Client: The target is riboflavin kinase from candidate-phyla bacteria: MKFRRKVYHGSKIGRKIGFPTINLNIRHFDEHHGHGVYICRIAISGEHHNGLLYFGPKMNHPGNVLEIYIQNFHRTIYGQWISFEVGKKIRKAMTFKTTDSLKKQIQKDLEQGLIRI

The starting nanobody, numbered sequentially, is: QVQLVESGGGLVQAGGSLRLSCAASRRISDFNAVAWFRQAPGKEREFVAKIDTVFDSITYGDSVKGRFTISRDNAEYLVYLQMDSLKPEDTAVYYCAARTPYSDSNSASEYDYWGQGTQVTVSS

Consultant: Every structure and effect on binding here is a model's prediction, presumably a reasonable guess, but not a measurement.

Client: What does F31→H + Y102→L do in the binder?

Consultant: It ranks lower than the start. Leucine still rests against target N50 but loses tyrosine's packing on target I39 and hydrogen bond to target R41. Binder position 31 also loses its backbone hydrogen bond to target K88.

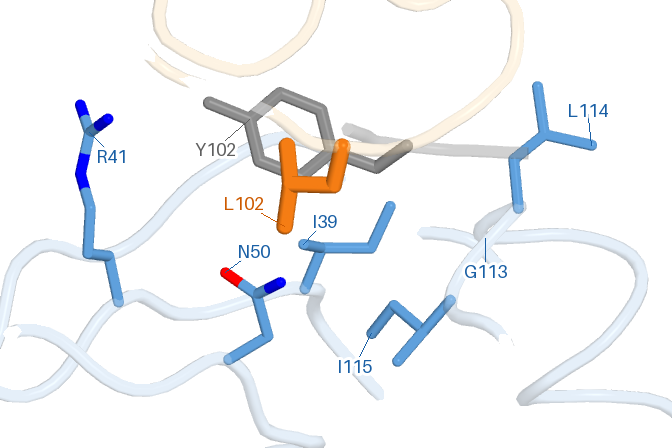
Y102→L near target I39, R41 and N50, with the old side chain gray, the new orange and target residues blue. Here and below, any dashes link polar atoms that lie close in one sampled model; the description keeps to bonds found in a majority of the models.

Client: And S29→F + Y102→D?

Consultant: That is expected to hurt badly. The model cannot place the binder reliably, so new contacts are unknown. Aspartate may be a poor substitute for a ring lying against the target's hydrophobic I39.

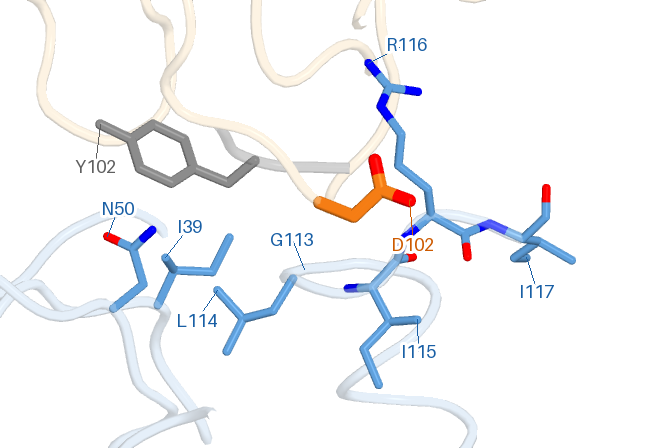
Y102→D laid onto the earlier pose, near target I39 and N50.

Client: How about P101→W + E110→S?

Consultant: The ranking is about level, so the start remains the current lead. Tryptophan covers target I115 and R116 as proline does, while serine gives up glutamate's contacts with R116, including a salt bridge. A gain and a loss may cancel.

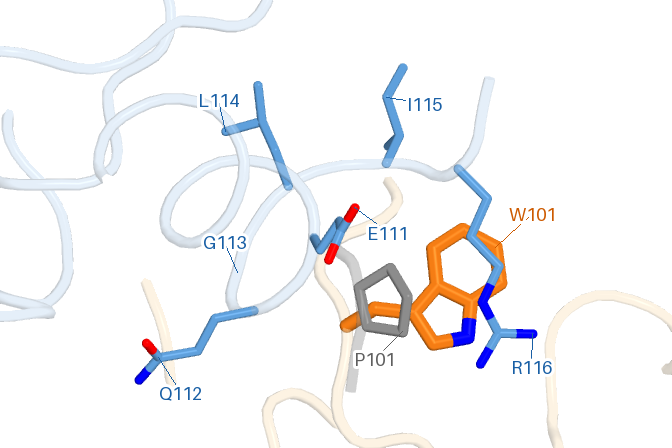
P101→W beside target I115 and R116.

Client: What about V54→L + E110→W?

Consultant: This design ranks far lower, with no dependable pose. The binder's valine fits against target I39, G87 and K88, where leucine may be too bulky, and tryptophan cannot replace the salt bridge to target R116.

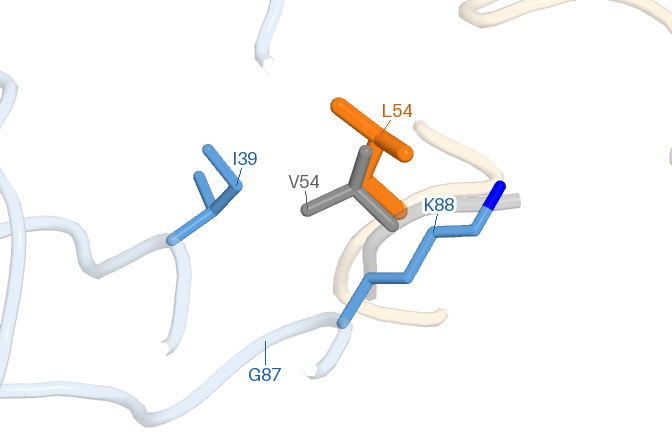
V54→L beside target I39, G87 and K88.

Client: And P101→D + Y111→D?

Consultant: By the model, it is much less likely to bind. Its placement is uncertain, but burying a charge where proline meets target I115 could be costly.

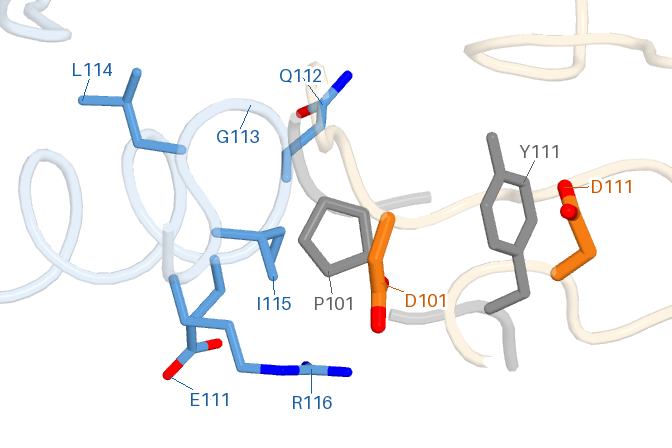
P101→D + Y111→D near target I115 and R116.

Client: What happens with N32→Y + P101→W?

Consultant: It ranks higher and becomes the current lead. Tyrosine keeps asparagine's hydrogen bond to the target Q112 backbone and trades one to target K88 for packing against target I39, K88 and G113. Tryptophan again covers target I115 and R116. The larger rings plausibly bury more surface, outweighing losses such as binder D104's salt bridge to target R41, though neither mutation is tested alone.

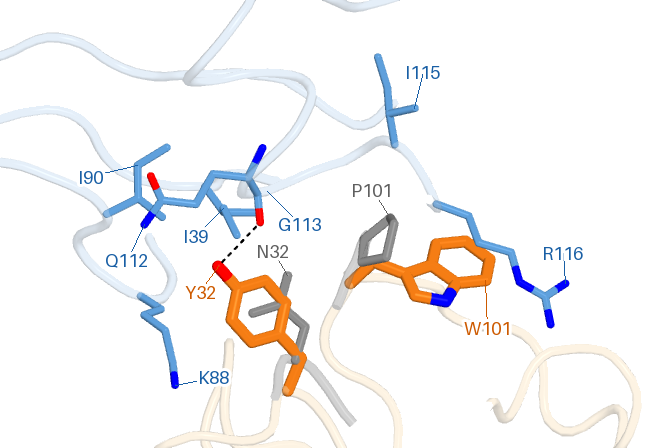
N32→Y + P101→W with target I39, K88, Q112, I115 and R116.

Client: From there, T53→L + V54→E?

Consultant: The ranking falls sharply, and no clear pose emerges. Leucine lacks the hydroxyl of threonine, which hydrogen-bonds to target K88, and glutamate would bring charge next to target I39.

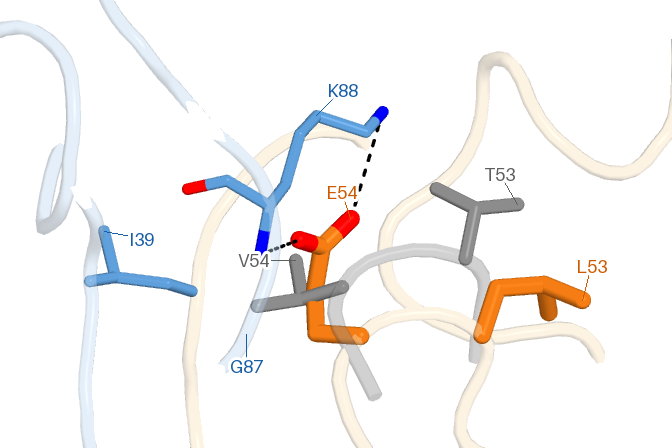
T53→L + V54→E near target I39, G87 and K88.

Client: How does Y32→I + S109→L fare?

Consultant: It is expected to hurt greatly. The binder has no reliable placement, perhaps because isoleucine cannot reproduce tyrosine's reach across target I39, K88 and Q112.

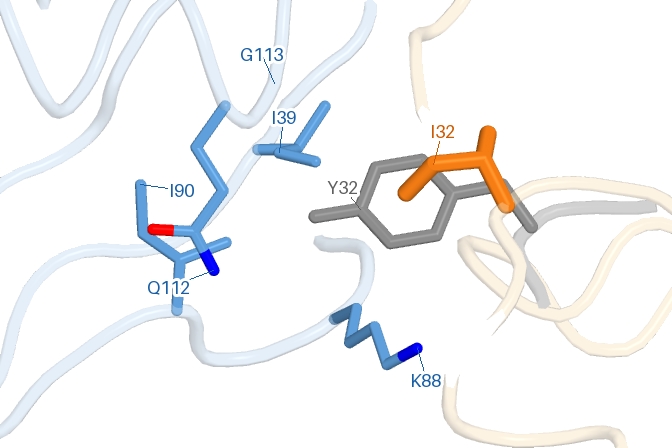
Y32→I near target I39, K88 and Q112.

Client: And F31→Q + S109→Y?

Consultant: That ranks lower. Binder position 31 only grazes target K88 either way, whereas position 109 loses its backbone hydrogen bond to target R116. Packing on target G113 and L114 also slips.

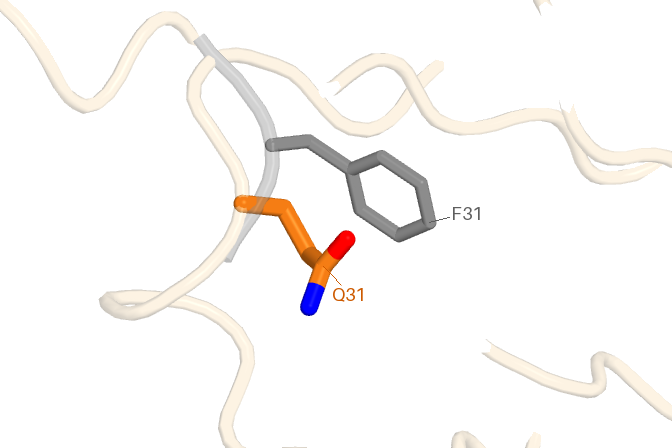
Close-up of F31→Q.

Client: What about F31→L + E110→D?

Consultant: The model finds it more likely to bind, making it the current lead. Leucine has no lasting target contact. Aspartate forms a salt bridge with target R116, which glutamate only brushes in the previous lead. The shorter side chain may position its charge better, though leucine could contribute indirectly.

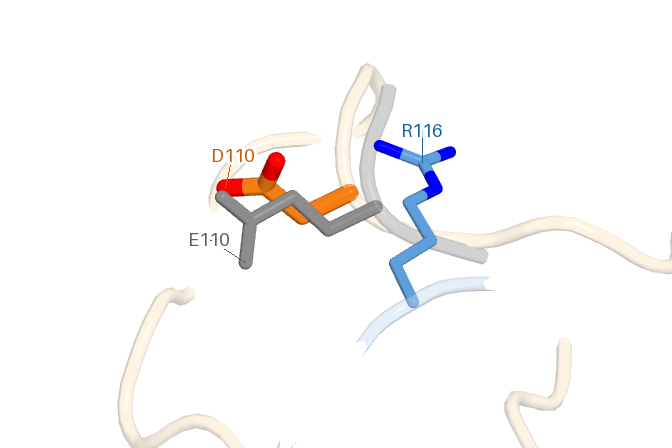
E110→D beside target R116.

Client: On that design, F55→V + Y102→S?

Consultant: It ranks much lower. Phenylalanine spans target I39, C40, R41, E85, V86 and G87, while valine reaches only R41 and E85. Serine hydrogen-bonds to target R41 and N50 but loses packing on N50 and L114. New polar contacts apparently cannot replace the two rings.

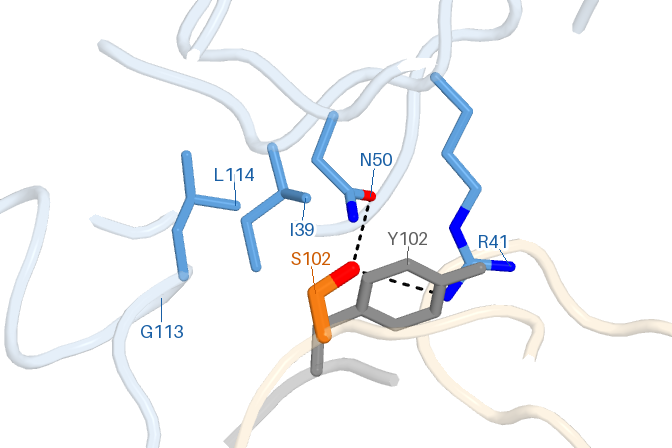
Y102→S near target I39, R41, N50 and L114.

Client: And Y32→P + F55→E?

Consultant: Predicted binding becomes far less likely, with no trustworthy pose. Both mutations remove rings that lie on the target's strands, and proline may also distort the binder's CDR1 loop.

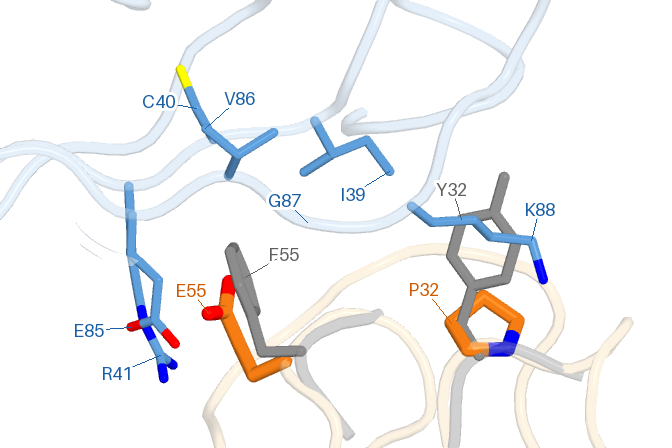
Y32→P + F55→E laid onto the earlier pose, near target I39, R41, E85 and K88.

Client: How about V54→I + Y102→W?

Consultant: That ranks far below the current lead, and the model cannot settle on a placement. Both mutations keep similar chemistry but add bulk, suggesting limited room around target I39.

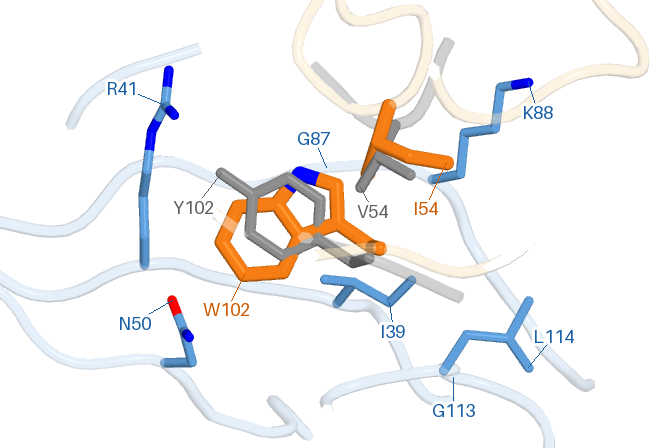
V54→I + Y102→W near target I39, R41, N50 and K88.

Client: What does S109→L + D110→K do?

Consultant: It is expected to hurt. Lysine finds the target I117 backbone, but target R116 loses its hydrogen bond with binder position 109 and its salt bridges with positions 110 and 112. Repulsion between lysine and arginine may contribute.

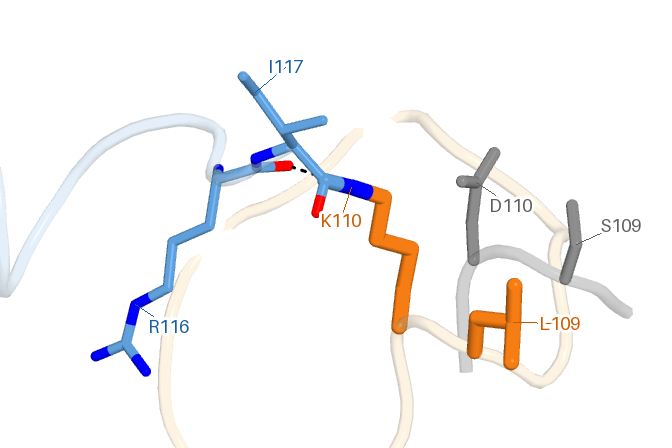
S109→L + D110→K beside target R116 and I117.

Client: And F55→M + Y102→S?

Consultant: The design drops far down the ranking. Methionine retains part of phenylalanine's footprint but misses target I39 and V86, and serine sheds packing on target N50 and L114. A new salt bridge from binder D52 to target R41 evidently does not compensate.

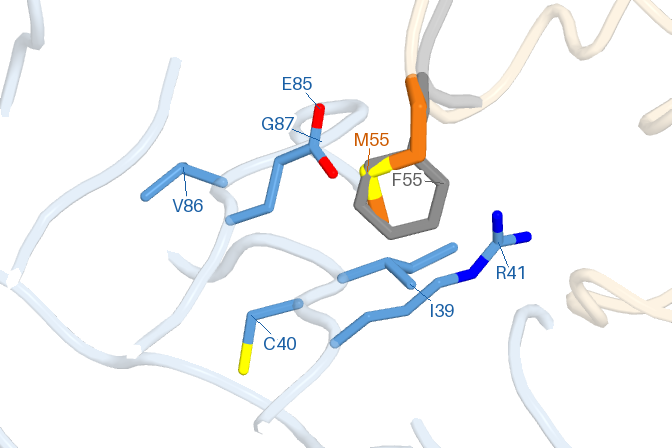
F55→M near target I39, R41, E85 and V86.

Client: What about W101→P + D110→S?

Consultant: By the model, it is far less likely to bind. Proline still meets target I115, but target R116 loses its packing partner, both salt bridges and its hydrogen bond with binder S109. The CDR3 loop appears to shift toward target I115.

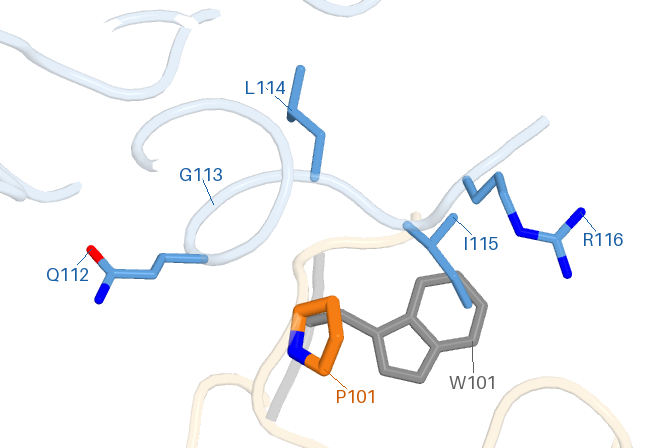
W101→P beside target I115 and R116.

Client: How does S109→N + D112→Y fare?

Consultant: It ranks much lower. Asparagine preserves the backbone hydrogen bond to target R116, while tyrosine forfeits aspartate's salt bridge there and finds no stable partner. That loss may not explain so large a drop.

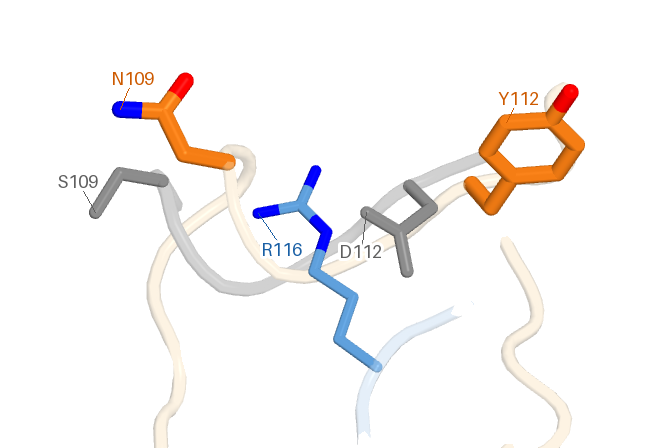
S109→N + D112→Y beside target R116.

Client: And F55→L + Y102→Q?

Consultant: This is expected to hurt severely. No convincing pose remains, plausibly because both aromatic contacts around target I39 and R41 are removed.

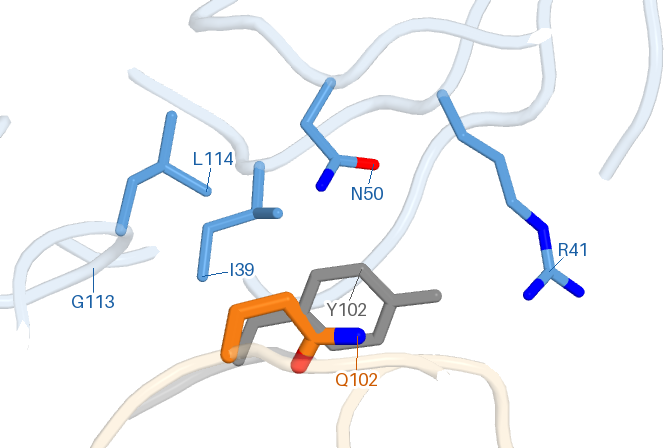
Y102→Q laid onto the earlier pose, near target I39, R41 and N50.

Client: Which design is best overall?

Consultant: The one carrying F31→L + N32→Y + P101→W + E110→D. It ranks far higher than the start, with moderate confidence in its predicted interface. Its sequence is: QVQLVESGGGLVQAGGSLRLSCAASRRISDLYAVAWFRQAPGKEREFVAKIDTVFDSITYGDSVKGRFTISRDNAEYLVYLQMDSLKPEDTAVYYCAARTWYSDSNSASDYDYWGQGTQVTVSS

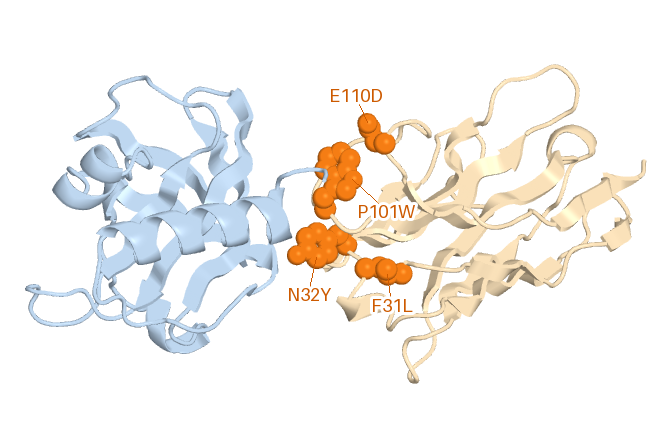
The whole final complex, target pale blue and binder pale orange, with side chains that differ from the start as orange spheres.

Client: So what does this target want from a binder?

Consultant: The predictions favor aromatic packing around target I39, supplied by binder Y32, F55 and Y102, with the tyrosines also hydrogen-bonding to target Q112 and R41, respectively. Beside them, a compact binder V54 pairs its backbone with that of target K88. On the target's I115 and R116 loop, they favor a broad ring at binder 101, aspartates at 110 and 112, and a backbone hydrogen bond from S109.

They disfavor stripping the rings from binder 32, 55 or 102, enlarging 54 or 102, putting charge at the packing positions, and removing the acids that face target R116. Because the mutations all come in pairs, each single-position preference remains an inference.